Engineer: The target is 5-formyltetrahydrofolate cyclo-ligase from Sinobaca.

Target sequence: MNDKRKLREQIYQHSKSLTPVLHHTMQSYVYEHLFASDMWKKSDRVAVTLSTGREIDTMPLIEKAWEEQKQIAVPKVDPMQRSLHFYSMDSMHELEEGFAGIMEPQTHNKQEWDKNKFDMVIVPGMVFDREGYRIGFGGGYYDRFLEDCRACTCSLAFSYQLIERVPREAHDIPVQAVVTEEGVIYI

Starting minibinder sequence: NAEARRQLRRMIRLVREAIEQLESQLAAVDAADDDGDGADSDDDRAFLRRILRFARRLLRRFIAELRQ

The two are predicted to dock like this:
């Protein structure tokens, strides 16, 4: 039985109850905690997904990084290999519509970043627990990327996305921190 | 600083509306609970109570700020 599918659906239905004002305010507290943290302050090269839908919006993170002269890389999906390939993004003009209508980085005259050049990786997910395990959106892209990744790994979540225990297998890789509107959970 | 106070009043109105919607949803969960999937209803109730607690705290903060 795929308990992960049921948990994704429950959290998705809960997300629909967040009005824009509550979502925006909870999100601002998440970023207040992230930007005050040592892990953010020590990071110069940050990998982050361009968020969609009801996710915590990652544009405030990207803009803050640029204000602080940090480097941002965003992923392009390779669905054939089920892999992520990160390219720098220095302005909003460097995005284009790509796989499944998802915004992706332009890659012309850019080198893909090696995963071990990142100081921090922001890992997306829908459901989390206090041991750093997560349920993603499917496909296992970040589980593959996190193999041999030495960066500080961090997820952004609202506290309602935390459950007692995420179902997990031996190959699942927990993140090292989860930042919520209530604070930072270090794993 | 009339513009800042106008924006704060708008935020207060929006948070009040959010609270009313969440209270209505919580009442609907309580009514449906008689039809009996208790575990899912308990999770929905816990979620709604958590968000209501956040929203009510936020409302009090905004009202106090308006009265400075």
């Amino acid at each position: 039985m795929n308990d992960k599918r049921k948990l994704r659906e429950q959290i998705y239905q809960h997300s629909k109850s967040l009005t824009p004002v509550l979502h925006h305010t909870m999100q601002s507290y998440v970023y207040e905690h992230l930007f005050a943290s040592d892990m953010w302050k020590k990071s110069d090269r940050v990998a982050v997904t361009l968020s969609t839908g009801r996710e915590i919006d990652t544009m405030p993170l990207i803009e803050k990084a640029w204000e602080e002269q940090k480097q941002i890389a965003v992923p392009k999906v390779d669905p054939m290999q089920r892999s992520l390939h990160f390219y720098s993004m220095d302005s909003m003009h460097e995005l284009e519509e790509g796989f499944a209508g998802i915004m992706e980085p332009q890659t012309h005259n850019k080198q893909e970043w090696d995963k071990n050049k990142f100081d921090m990786v922001i890992v997306p997910g829908m459901v989390f627990d206090r041991e750093g395990y997560r349920i993603g959106f499917g496909g296992g892209y970040y589980d593959r990327f996190l193999e041999d990744c030495r960066a500080c790994t961090c997820s952004l979540a609202f506290s309602y996305q935390l459950i007692e225990r995420v179902p997990r297998e031996a190959h699942d890789i927990p993140v090292q921190a989860v930042v919520t509107e209530e604070g930072v959970i270090y794993i | 600083n009339a513009e800042a106070r106008r924006q704060l009043r708008r935020m207060i109105r929006l948070v009040r509306e959010a609270i009313e919607q969440l209270e209505s949803q919580l009442a609907a969960v309580d009514a449906a609970d008689d039809d009996g999937d208790g575990a899912d209803s308990d999770d929905d109730r816990a979620f709604l109570r958590r968000i209501l607690r956040f929203a009510r705290r936020l409302l009090r903060r905004f009202i106090a700020e308006l009265r400075q």

Analyst: All structures and outcomes here are computed rather than measured, and real binding may differ.

Engineer: The first mutant changes the binder's Asp43 to His and Ala55 to Tyr, both in helix 2. Is predicted binding stronger or weaker?

Analyst: Weaker, so neither edit stays. His43 touches target Lys6, giving up the aspartate's hydrogen bond to target Gln10. Tyr55 leaves target Leu22 to meet His14 and Leu18, hydrogen bonding to the histidine. The binder shifts and helix 1 rearranges its contacts, perhaps to accommodate the bulky tyrosine.

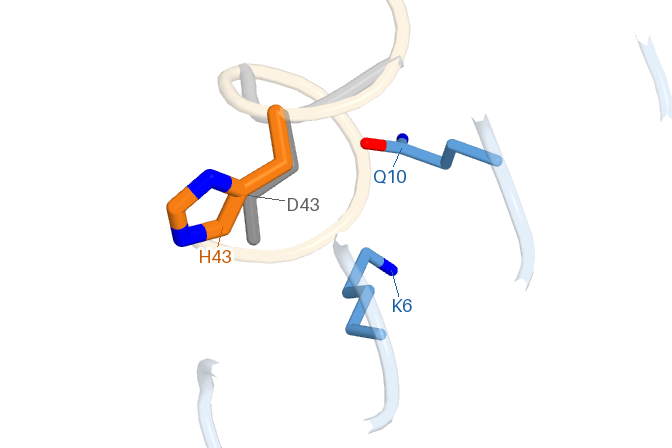
Asp43 to His near target Lys6 and Gln10, with the old binder laid onto the new pose, the old side chain gray, the new orange and target residues blue. Only one of the repeated predictions is pictured each time, with dashes for its possible hydrogen bonds; the description keeps to bonds found in a majority of the models.

Engineer: Do the predictions favour or disfavour the complex with Gln21 to Asn and Leu58 to Phe?

Analyst: They strongly disfavour it, so both are dropped. Originally, Gln21 in helix 1 grazes target Thr19, and Leu58 in helix 2 rests against target Thr25. The mutant has no reliable placement, so contacts cannot explain the loss.

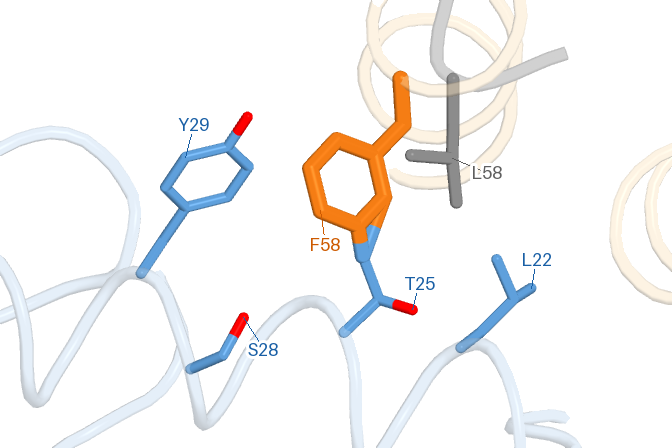
Leu58 to Phe, with target Leu22, Thr25, Ser28 and Tyr29.

Engineer: Would Val15 to Tyr with Leu58 to Asn likely compromise the binder's hold?

Analyst: Unlikely; the predicted hold is about the same, and the starting design stays. In helix 1, Tyr15 keeps valine's contact with target Val21, reaches Leu22 and hydrogen bonds to Thr25. Asn58 trades packing against Thr25 for a hydrogen bond to target Tyr29, while binder Ala55 loses Leu22. Gains and losses may cancel.

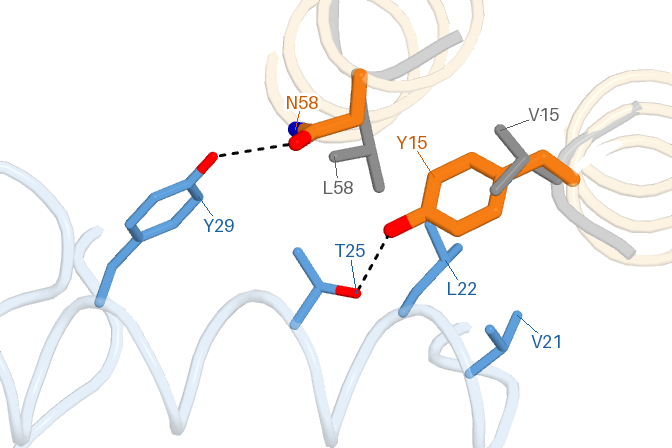
Val15 to Tyr and Leu58 to Asn, with target Val21, Leu22, Thr25 and Tyr29.

Engineer: Is modelled binding stronger or weaker with Leu14 to Ile and Arg50 to Tyr?

Analyst: Much weaker, and both are discarded. Ile14 in helix 1 still meets target Val21. In helix 2, Tyr50 hydrogen bonds to target Ser159, Glu181 and Glu182, but lacks arginine's salt bridge to Glu182 and contact with Tyr160. Binder Ala18 and Asp43 also lose some packing. Extra hydrogen bonds may not replace a positive charge beside these acidic residues.

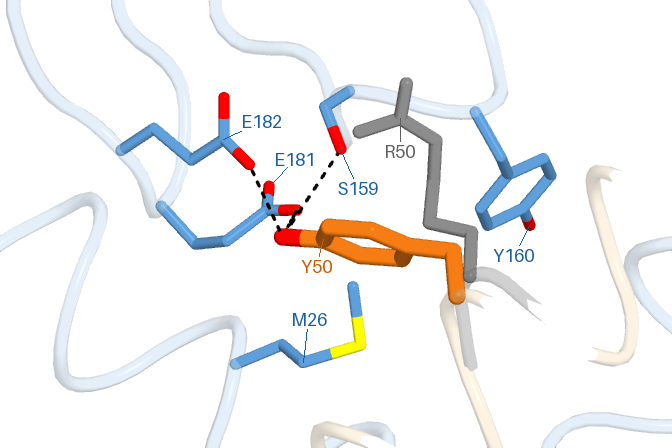
Arg50 to Tyr, with target Ser159, Tyr160, Glu181 and Glu182.

Engineer: Is complex formation predicted to be favoured by Asp43 to Lys and Phe47 to Leu?

Analyst: It is heavily disfavoured, so neither stays. No dependable arrangement emerges. The edits reverse the charge beside target Gln10 and remove helix 2's ring against target His14, Ser17 and Tyr160; either could matter.

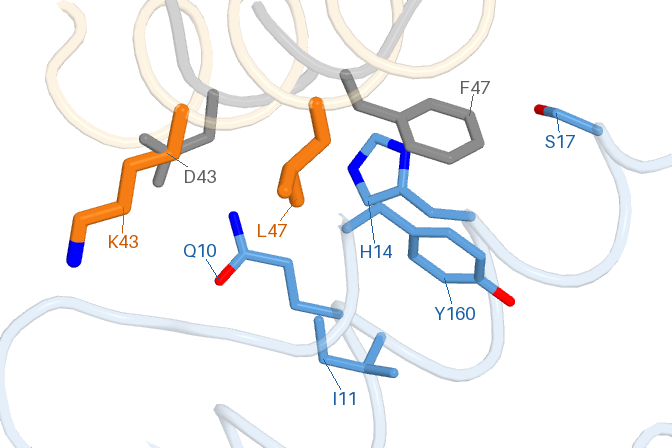
Phe47 to Leu and Asp43 to Lys, with target Gln10, His14, Ser17 and Tyr160.

Engineer: Would Phe47 to Trp with Arg61 to Leu likely loosen the hold?

Analyst: Yes, severely in the prediction, and both are dropped. The binder's position is uncertain. Tryptophan may crowd the phenylalanine's site, and leucine cannot make Arg61's hydrogen bond from helix 2 to target Tyr29.

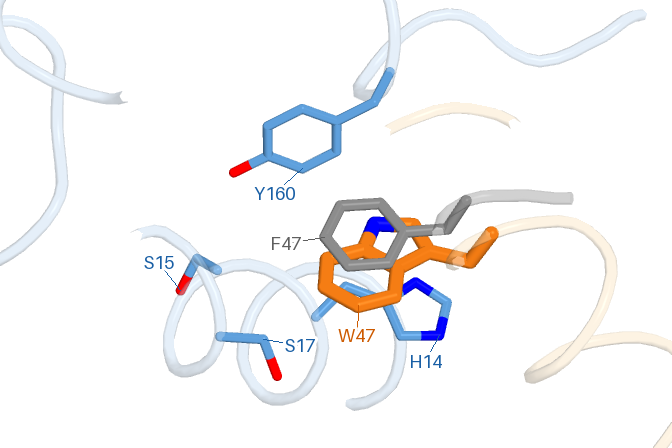
Phe47 to Trp, with target His14, Ser17 and Tyr160.

Engineer: And Phe47 to Trp with Asp43 to Thr: stronger or weaker?

Analyst: Predicted binding is far weaker, so the starting design remains. Again there is no trustworthy pose. Keeping Arg61 does not rescue it, which casts suspicion on tryptophan, though Thr43 could contribute.

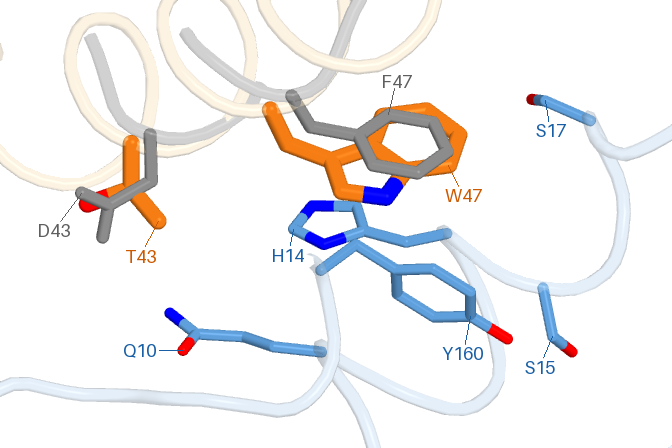
Phe47 to Trp and Asp43 to Thr, with target Gln10, His14, Ser17 and Tyr160.

Engineer: Do Gln25 to Met and Phe47 to Tyr favour or disfavour the modelled complex?

Analyst: They sharply disfavour it and are set aside. Met25 in helix 1 touches target Ser17 without glutamine's hydrogen bond. Tyr47 stays against target His14 and Tyr160 and hydrogen bonds to Ser17 and the His14 backbone, but binder Arg50 loses its bond to target Ser159. The new hydroxyl apparently fails to offset those losses.

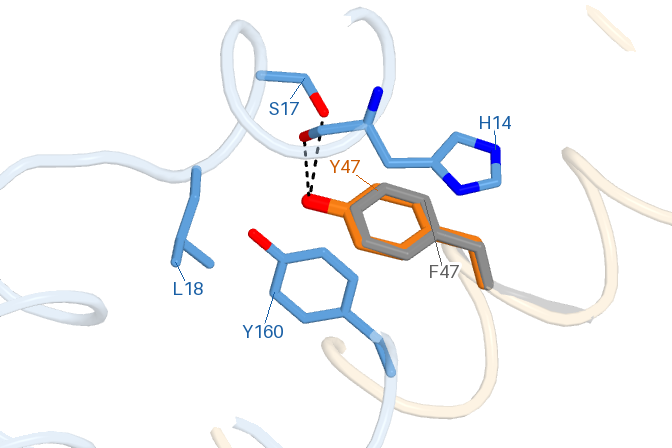
Phe47 to Tyr, with target His14, Ser17, Leu18 and Tyr160.

Engineer: Would Phe47 to Ile with Arg61 to Asp likely compromise the hold?

Analyst: Yes, the expected hold is much poorer, so neither is kept. Ile47 retains target His14 and Tyr160 but exchanges Ser17 for Gln10. The short Asp61 loses target Tyr29. Binder Asp43 and Arg50 also lose their hydrogen bonds, and Arg50 its salt bridge, suggesting disruption along helix 2.

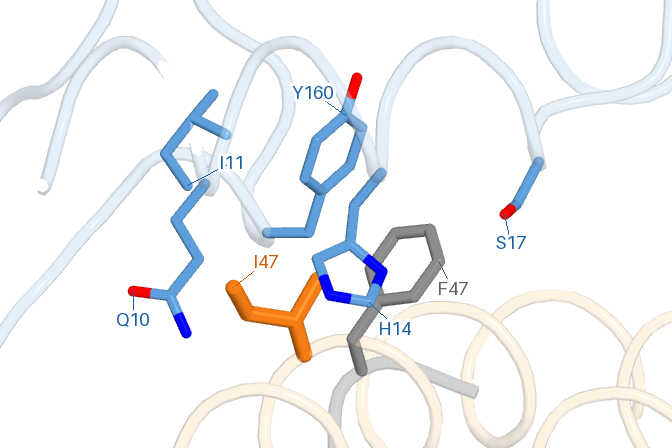
Phe47 to Ile, with target Gln10, His14, Ser17 and Tyr160.

Engineer: Is predicted binding stronger or weaker with Phe54 to Val and Arg61 to Ala?

Analyst: Far weaker, and both are dropped. No placement is convincing. Phe54 in helix 2 normally spans target Leu22, Thr25, Met26 and Tyr29. Valine probably cannot cover that largely hydrophobic patch, and alanine cannot hydrogen bond to Tyr29.

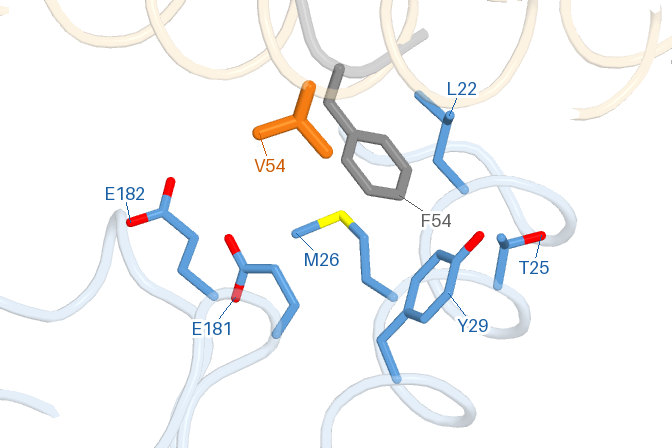
Phe54 to Val, with target Leu22, Thr25, Met26 and Tyr29.

Engineer: Do the predictions favour or disfavour the complex with Asp43 to Val and Phe62 to His?

Analyst: They favour it, and this becomes the best design so far. Val43 stays against target Gln10 without the hydrogen bond, so that bond appears dispensable. Position 62 in helix 2 has no persistent target contact before or after. The contacts don't explain the gain, and neither edit can be credited alone.

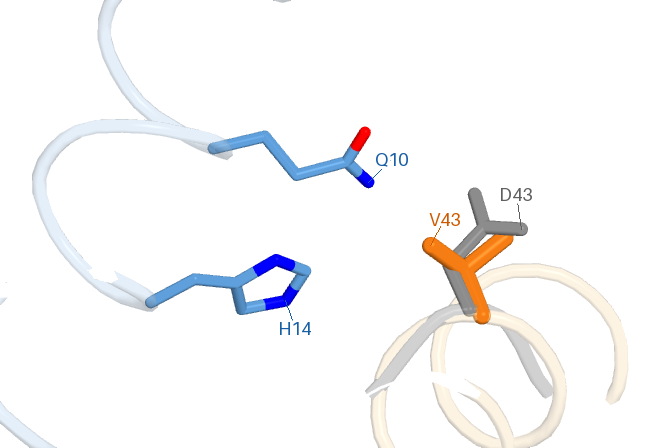
Asp43 to Val, with target Gln10 and His14.

Engineer: Building on that, would Gln21 to Asn and Gln25 to Asn likely compromise the hold?

Analyst: Yes, greatly in the prediction, so both glutamines stay. Asn21 loses the faint contact with target Thr19, and Asn25 only brushes target Ser17, without a hydrogen bond. Asparagine keeps the amide but seems too short.

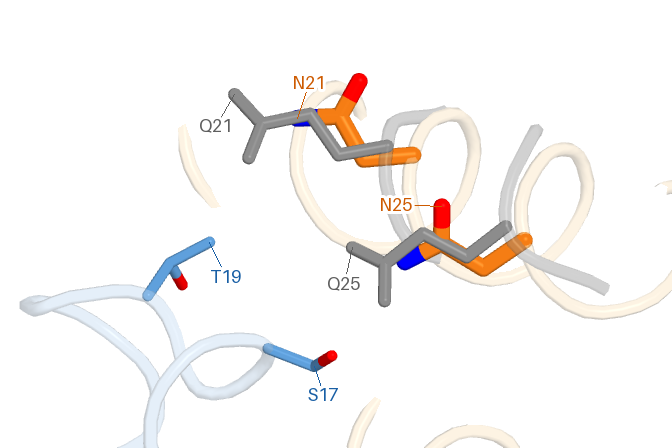
Gln25 to Asn and Gln21 to Asn, with target Ser17 and Thr19.

Engineer: Is computed binding stronger or weaker with Ala18 to Ser and Gln25 to Glu?

Analyst: Stronger, so both join Val43 and His62 in the best design so far. In helix 1, Ser18 keeps alanine's contacts with target Thr19 and Leu22 and adds a hydrogen bond to Thr19. Glu25 has glutamine's reach and preserves the bond to target Ser17. Either edit could supply the gain.

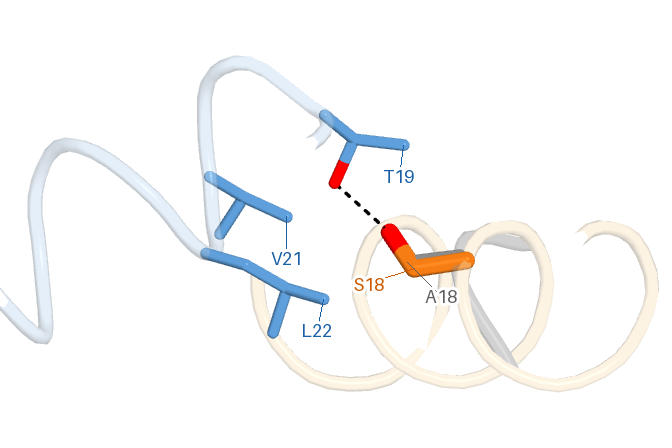
Ala18 to Ser, with target Thr19, Val21 and Leu22.

Engineer: Is the modelled complex favoured or disfavoured by Leu14 to Met and Phe47 to Leu?

Analyst: Strongly disfavoured, so neither is carried forward. Met14 still meets target Val21. Leu47 keeps target His14 and Tyr160 and gains Ile11, but loses Ser17 and Leu18, which the phenylalanine touches in this design. Binder Asp44 and Leu48 gain contacts, while Arg50 loses its bond to target Ser159. Leucine may fill the ring's site poorly.

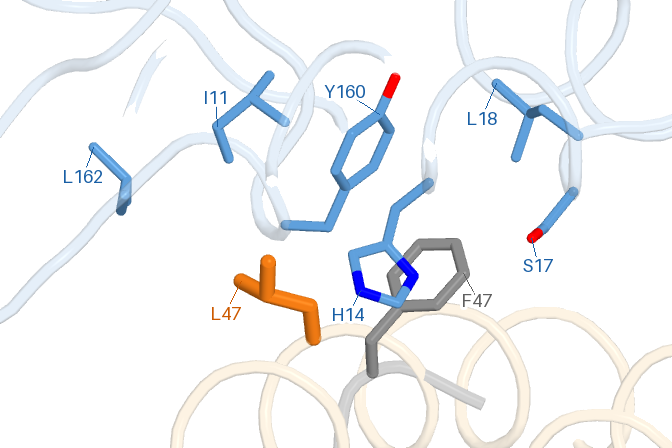
Phe47 to Leu, with target Ile11, His14, Ser17, Leu18 and Tyr160.

Engineer: Would Val15 to Leu with Glu25 to Asp likely compromise the hold?

Analyst: Yes, the predicted hold is far weaker, and both are dropped. Leu15 still lies against target Val21, but Asp25 scarcely reaches target Ser17 and loses the hydrogen bond. As with asparagine, shortness is a plausible cause.

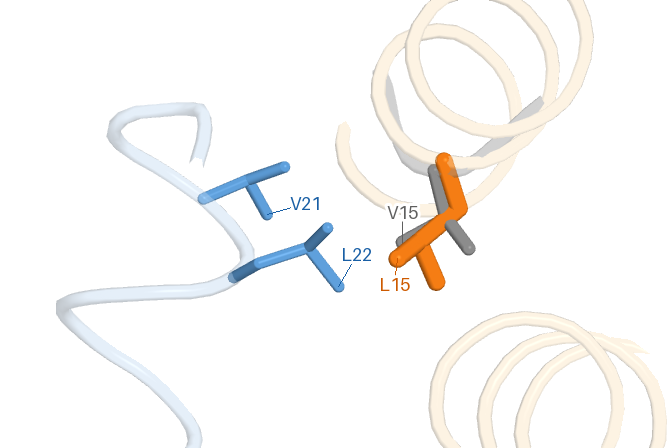
Val15 to Leu, with target Val21 and Leu22.

Engineer: Which design is best overall?

Analyst: The one with Ala18 to Ser, Gln25 to Glu, Asp43 to Val and Phe62 to His. Its interface is confidently modelled, and it is predicted to bind better than the start.

Final sequence: NAEARRQLRRMIRLVRESIEQLESELAAVDAADDDGDGADSDVDRAFLRRILRFARRLLRRHIAELRQ

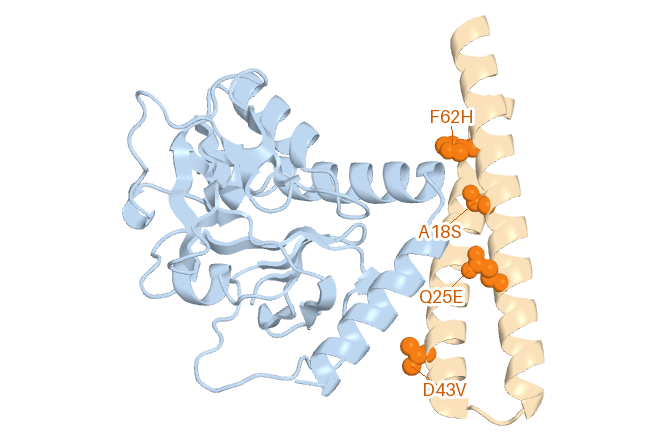
The whole final complex, with the target pale blue, the binder pale orange and side chains that differ from the start as orange spheres.

Engineer: What does this target want from a binder?

Analyst: On helix 2, the predictions favour Phe47 against target His14, Ser17, Leu18 and Tyr160, Phe54 over the Leu22 and Met26 patch, and a positive Arg50 beside target Glu182. Binder Asp44 and Arg61 supply hydrogen bonds to target His14 and Tyr29, and valine is acceptable at 43.

On helix 1, they favour hydrophobic Met11, Leu14 and Val15 around target Val21, a small hydroxyl at 18 for target Thr19, and glutamate or glutamine at 25 to reach target Ser17.

They argue against replacing either of those phenylalanines or arginines, shortening 21 or 25, or trading established contacts merely for more hydrogen bonds. Since every mutant pairs its edits, each single-position preference remains an inference.